Shaping a nanobody to a Methylovulum psychrotolerans toxin

A cysteine sits among tyrosines on one helix of a toxin from Methylovulum psychrotolerans. That helix and a nearby strand form the site our nanobody addresses. All structures and outcomes here reflect a model's computed view of the interface, with nothing measured in a lab.

Target sequence: MGRYLFSNQAAADLADLYCYGYAHHGEQQADAYAESLRQTCHLLADYPLMNRERHEFMPPVHIHHHQQHLIVYRVEFDHIVIVRFLHNRMDIQRHLEDQYDS

Starting nanobody: EVQLLESGGGLVQPGGSLRLSCAASGRTFGDLANGWFRQAPGKGREFVATILLTDGTTYYGDSVKGRFTISRDNSKNTAYLQMNSLRAEDTAVYYCAALVLERDENGGPILEWYWGQGTQVTVSS

In silico complex, binder last:
């Protein structure tokens, strides 16, 4: 089974999407969505190259679409690093193009 | 590990105001999403408010919207719940909560609310 880690920004994104879901849909739906994201992160760790590397960003990243969010990750030697959880495709392009603002 | 200590509860008359404080230690609110929950006698825990970590957007439960305001002061590592126009039905133990990212036995993320001890708010005429 492949391993994965989170950037500080991804941990914050995950916390925020959970709080948003909790506030709007309640605990059960927030828990279920968080669990589905977790399972998808495990899948990405097992198959890190299932999404192509996107060189239009600096540094390059891989992007996986999961329901209402995009999972942005980097591939390392023996694990992946989840860099961001961003809402919908339009938001991800703005945030990724702003990376040099860091 | 994070430790949360609530304060500011007490007895107040209907229409009055209270400000609850939650001091965090072990972790900083700059790294943790914060929420407030409450539990009245004989009832389940009710969501009250949350403030998002990344942009500070706030959300409220329907029963308190327009009357309560959540905020945080990262320089003091403290979260706040300002409660205005209090009603008898707001009587409850109020819990500060931080959303903590834990790892399961396989390394996967688990999000869990970490709770303070609670502070009693009683609204009585």

Numbering is sequential along each chain, not by an antibody scheme. At the start, the nanobody's framework residues F37 and F47 rest against toxin Y22, CDR2 covers toxin A12 and D16, and CDR3 stretches from toxin Y18 to the strand bearing Y4 and F6. Each round changes the working design, the best nanobody so far, and is compared with it. Residues belong to the nanobody unless assigned to the toxin.

What follows from A33F+L111V, in CDR1 and CDR3?

Prediction: computed binding goes down sharply, and the starting design stays. A33 only grazed toxin A15 and C19, while L111 lay against toxin L14 and Y18. The variant cannot be placed with confidence, so crowding by phenylalanine and valine's shorter reach remain guesses.

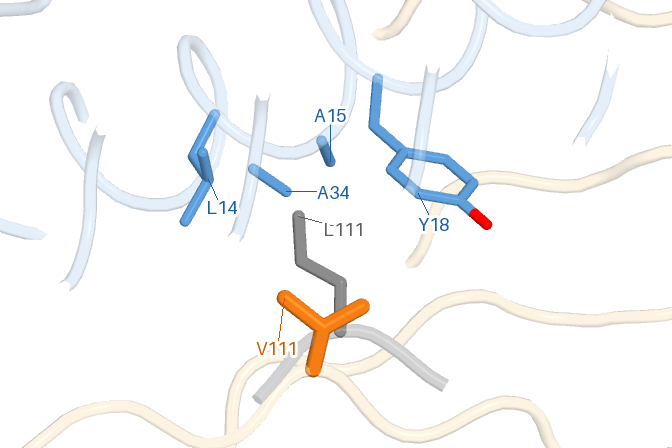
L111V near toxin L14, A15 and Y18, with the old side chain gray, the new one orange and toxin residues blue. The close-ups each come from a single predicted structure, whose polar contacts are dashed; the description keeps to bonds found in a majority of the models.

How does A33L+L99F, in the same loops, fare?

Prediction: a large decrease in predicted affinity. L33 reaches toxin A15 and D16, and F99 keeps the leucine's partners, toxin A15 and Y18. However, Y59 leaves toxin A23 and P109 leaves toxin R38. Added bulk may prevent the loops from seating together.

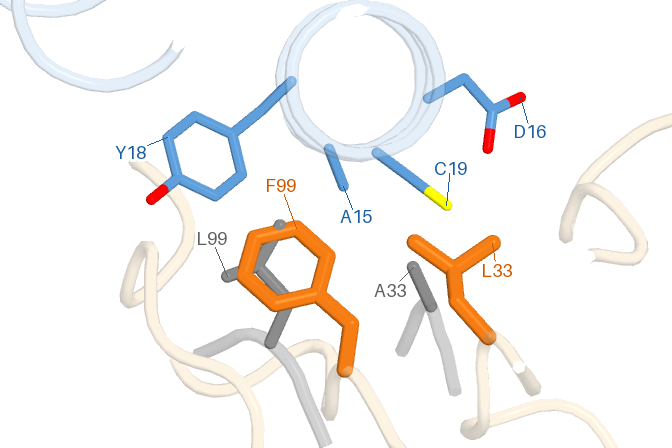
A33L+L99F beside toxin A15, D16, Y18 and C19.

What does T54S+T57R do in CDR2?

Prediction: computed binding goes up, and both changes are kept. T54 hydrogen-bonded to toxin D16, whereas S54 merely brushes toxin A12. R57 forms a salt bridge with toxin D16, where threonine had no lasting contact. L53 loses its backbone bond to that aspartate, but L32 and L52 settle against toxin A15, and L52 against toxin C19. Charge pairing and the new seating could both contribute.

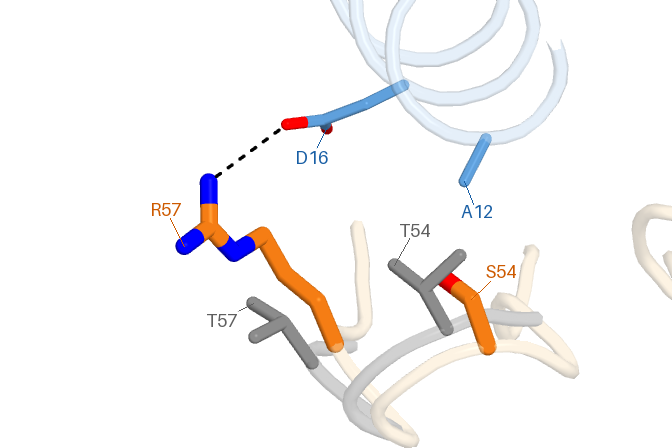
T54S+T57R by toxin A12 and D16, with the old binder laid onto the new pose.

What about T50M+L52H, also in CDR2?

Prediction: computed binding falls steeply. M50 keeps threonine's contact with toxin C19 and extends to toxin Y22. H52 hydrogen-bonds to the backbone of toxin A12 but gives up the leucine's contact with toxin C19, and L99 leaves toxin A15. A polar ring may suit this nonpolar patch poorly, though either change could be responsible.

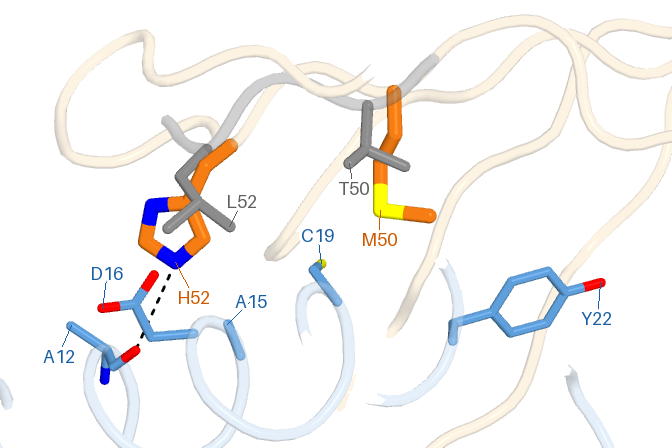
T50M+L52H near toxin A12, A15, D16, C19 and Y22.

What happens with P109S in CDR3?

Prediction: predicted affinity increases, and the serine is carried forward. Proline nestled among toxin Y4, F6, L14 and R38. Serine retains the toxin F6 contact and hydrogen-bonds through its backbone to toxin Y4. G107 now pairs with that tyrosine's backbone, and W113 bonds to toxin Y22. Proline lacks a backbone NH and restricts the chain, so replacing it probably lets the loop align with the strand.

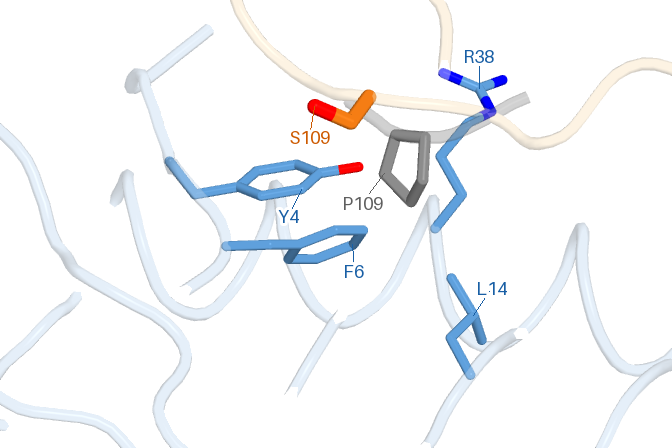
P109S among toxin Y4, F6, L14 and R38.

Where does R57L+G108E, spanning CDR2 and CDR3, lead?

Prediction: to a large drop in computed binding. Glycine scarcely met the toxin, and E108 gains a salt bridge to toxin R38 and a hydrogen bond to toxin H42. But L57 abandons toxin D16, the nanobody shifts, and L32 and L52 leave toxin A15. The new charge pair apparently cannot make up for these losses.

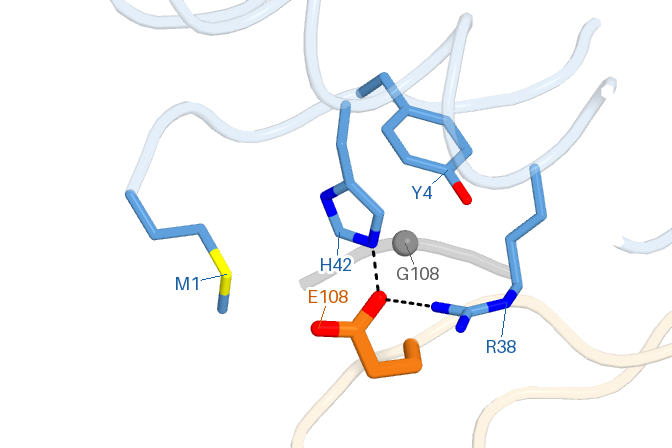
G108E with toxin Y4, R38 and H42.

How do T50F+Y59L+G108I, in those same loops, behave together?

Prediction: predicted affinity decreases greatly. F50 spreads from toxin C19 to Y22 and A23, and I108 leans on toxin Y4 and R38. L59 keeps toxin Y20 and A23 but cannot supply tyrosine's hydrogen bond to toxin D16. L32 and L52 again leave toxin A15, suggesting that the extra nonpolar surface disturbs the fit.

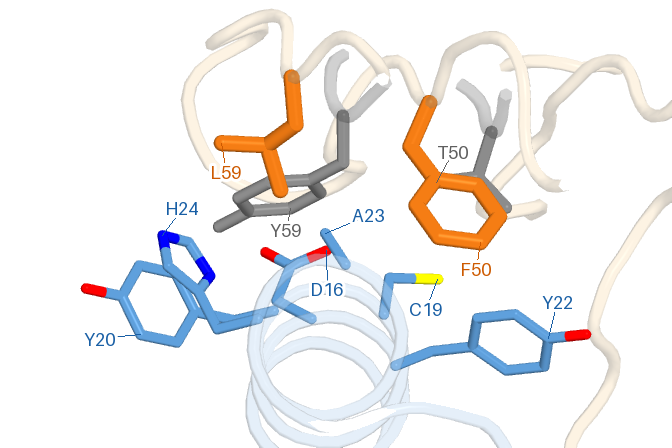
T50F+Y59L along toxin D16, C19, Y20, Y22 and A23.

What does L52F do on its own?

Prediction: computed binding goes down sharply. Phenylalanine touches toxin A15, D16 and C19, just as leucine did, and W113 loses its hydrogen bond to toxin Y22. The contacts explain little of so large a fall. Since histidine also appeared here in a poor variant, this spot may fit leucine better than a flat ring.

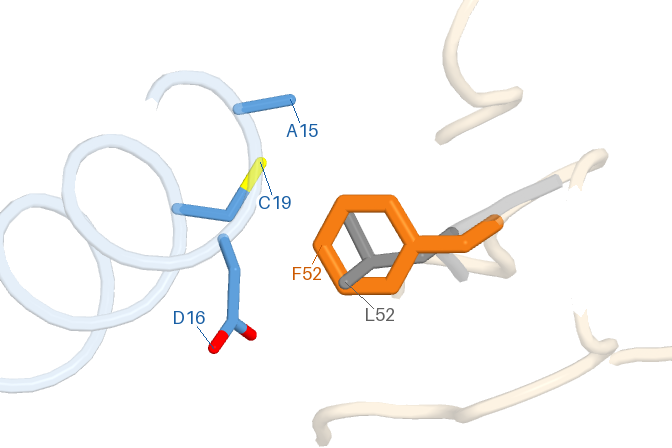
L52F against toxin A15, D16 and C19.

What comes of A33S+G107H+L111A, across CDR1 and CDR3?

Prediction: predicted affinity plunges, with no reliable placement of the nanobody. Previously A33 skimmed toxin C19, G107 paired with the toxin Y4 backbone, and L111 covered toxin L14 and Y18. As in the first round, changing A33 accompanies shortening L111, so their effects cannot be separated.

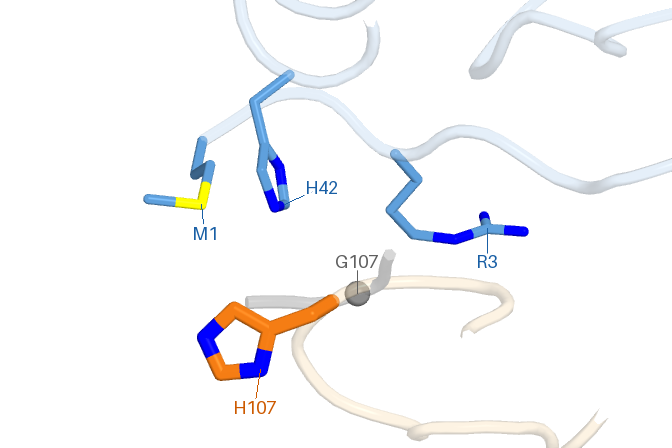
G107H near toxin M1, R3 and H42.

What is the effect of N106D+I110V in CDR3?

Prediction: computed binding holds about level, and the working design stays. N106 touched toxin M1, while D106 just skirts toxin G2 and H42. Valine meets toxin R38 as isoleucine did. Both positions seem peripheral.

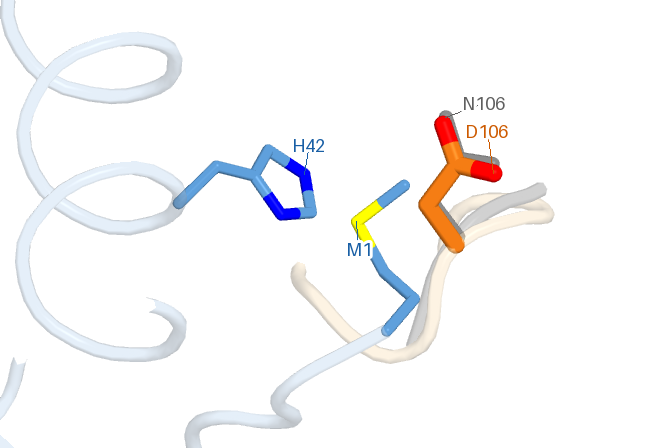
N106D near toxin M1 and H42.

And G107E+G108E+L111Y, in the same loop?

Prediction: predicted affinity decreases. Y111 keeps the leucine's partners, adds toxin F6 and bonds to the toxin A34 backbone. E108 bonds to the toxin Y4 backbone, but E107 loses glycine's pairing there. D104 also releases toxin R38 and H42. The rearranged loop seems to give up more than it gains.

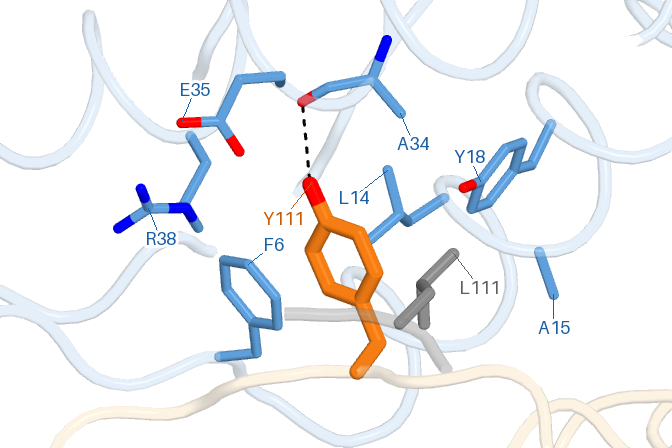
L111Y among toxin F6, L14, Y18 and A34.

How does Y59H+N106L+W113F, in CDR2 and CDR3, compare?

Prediction: computed binding goes down. H59 preserves the hydrogen bond to toxin D16 but no longer reaches toxin A23, and L106 leaves toxin M1. F113 still meets toxin Y18 and Y22, yet lacks tryptophan's ring NH for bonding to the latter. L52 also slips off toxin A15 and C19. The smaller rings may cover the helix less well.

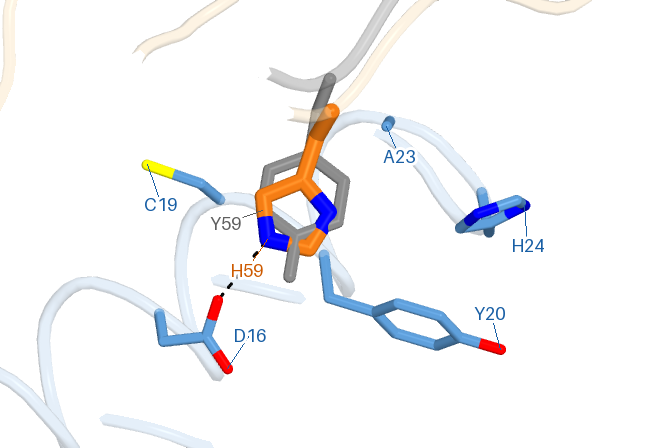
Y59H beside toxin D16, C19, Y20 and A23.

What results from G107S+W113V in CDR3?

Prediction: a steep loss of predicted affinity. S107 maintains the backbone pairing with toxin Y4. V113 hardly reaches toxin Y18 and loses toxin Y22 altogether. That makes the missing tryptophan the likelier cause, although it is not changed alone.

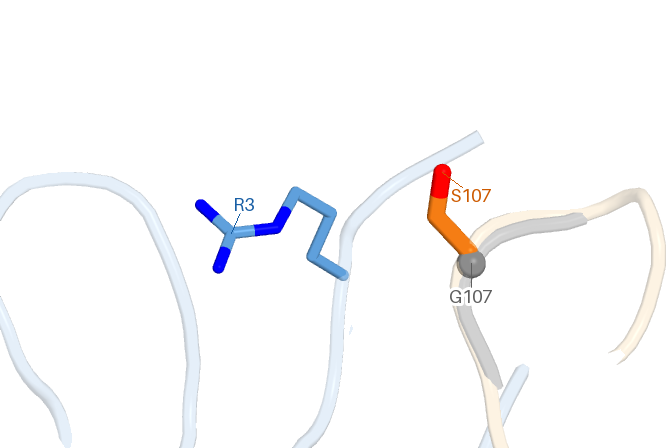
G107S next to toxin R3.

What does G107R+S109N do to this loop?

Prediction: computed binding is essentially unchanged, so neither is adopted. N109 keeps serine's backbone bond to toxin Y4 and its toxin F6 contact. R107 trades glycine's strand pairing for a salt bridge with toxin E35, but sits near the like charge of toxin R38, which D104 and I110 release. Gains and losses plausibly cancel.

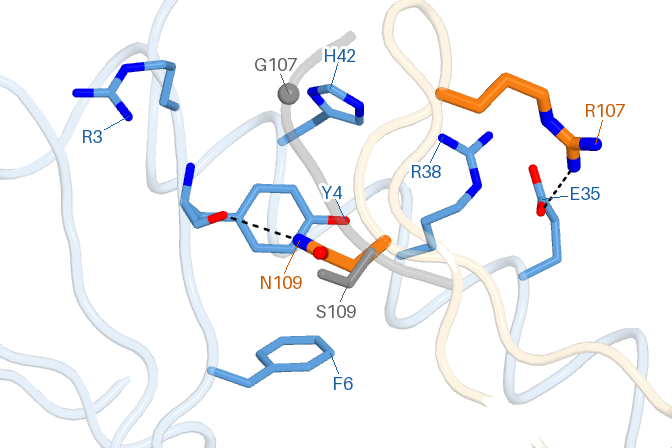
G107R+S109N with toxin Y4, F6, E35 and R38.

How does I110D, also in CDR3, turn out?

Prediction: predicted affinity stays about the same, as does the working design. Aspartate keeps isoleucine's contact with toxin R38 and adds a salt bridge. Water competes for exposed charges, which may explain why the pair brings no clear benefit.

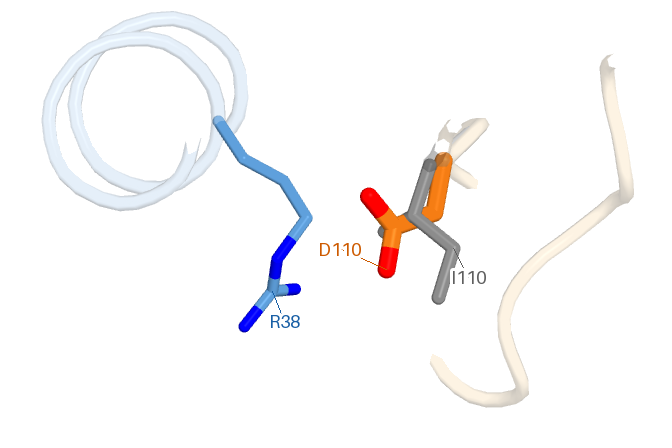
I110D beside toxin R38.

What follows from L101V+D104E+W113K along CDR3?

Prediction: computed binding drops heavily as the nanobody shifts. V101 adds toxin A11, L14 and A15 to leucine's toxin F6 contact, while E104 loses aspartate's links to toxin R38 and H42. K113 bonds to toxin Y18 and forms salt bridges with toxin E27 and D31, but leaves toxin Y22. These charges seem a poor substitute for aromatic packing, though the other changes may share the blame.

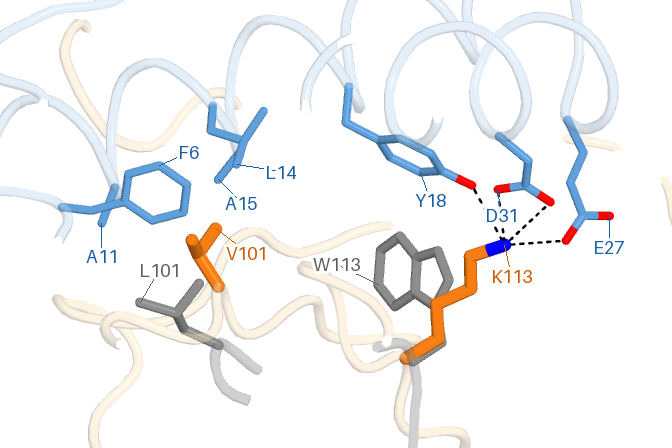
L101V+W113K near toxin F6, A11, Y18, E27 and D31.

What about L52F+G108D+L111D, in CDR2 and CDR3?

Prediction: predicted affinity decreases greatly. In a shifted complex, F52 trades toxin C19 for A12, and D108 bonds to the toxin Y4 backbone. D111 loses toxin Y18 and only grazes L14. L52F is already costly alone, and a charge facing this nonpolar patch probably does not help.

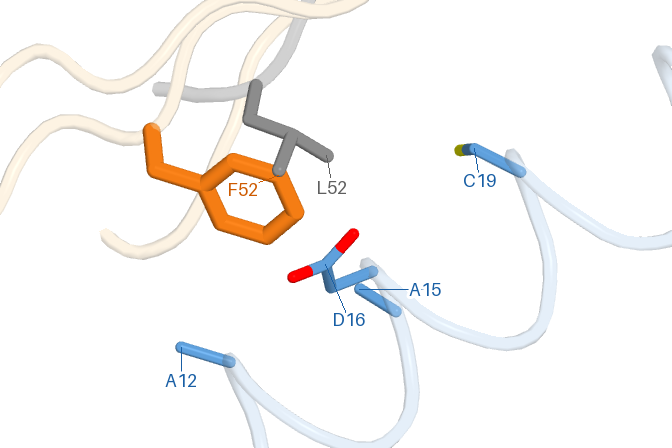
L52F near toxin A12, A15, D16 and C19.

What does R103L+E105S+G108N do in CDR3?

Prediction: computed binding goes up, and all three are kept. Position 103 still just brushes toxin L5, and 105 has no lasting contact. Unlike glycine, N108 lies against toxin Y4 and bonds to its backbone. S109 takes over G107's strand pairing, L101 gains toxin A11, and D104 releases toxin R38 and H42. A better fit along the strand is plausible, but glutamate and aspartate at 108 made the same bond in poorer variants, so asparagine cannot take sole credit.

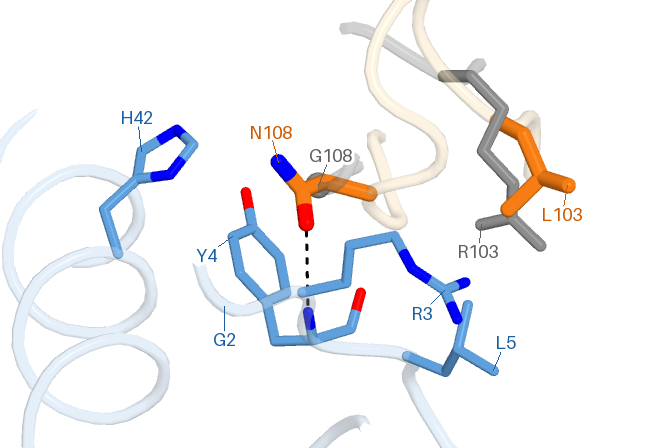
R103L+G108N beside toxin R3, Y4 and L5.

The best design overall carries T54S+T57R+R103L+E105S+G108N+P109S. Its modelled interface is confident, and its predicted affinity is far above the start's.

Final nanobody: EVQLLESGGGLVQPGGSLRLSCAASGRTFGDLANGWFRQAPGKGREFVATILLSDGRTYYGDSVKGRFTISRDNSKNTAYLQMNSLRAEDTAVYYCAALVLELDSNGNSILEWYWGQGTQVTVSS

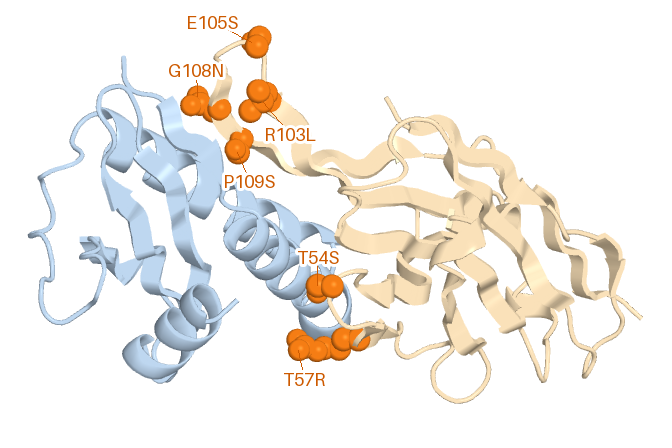
The final complex, with toxin pale blue, nanobody pale orange and side chains differing from the start as orange spheres.

The predictions favor a close nonpolar fit along the toxin helix: leucines at 32, 52 and 99 around toxin A15, with T50 and L52 over toxin C19. They favor R57 and Y59 as charged and hydrogen-bonding partners for toxin D16, and aromatic F37, F47 and W113 around toxin Y22, with framework R45 pairing with toxin E27. L101 and L111 cover toxin F6, and small polar residues at 108 and 109 bond to the strand at toxin Y4.

The clearest things to avoid are phenylalanine at 52 and proline at 109, each compared in a single change. Evidence from combined changes also argues against enlarging 33, 50 or 99 and replacing Y59, L111 or W113. Extra salt bridges around the rim bring no clear computed gain, so the predictions favor preserving the helix packing and hydrogen-bonding to the strand.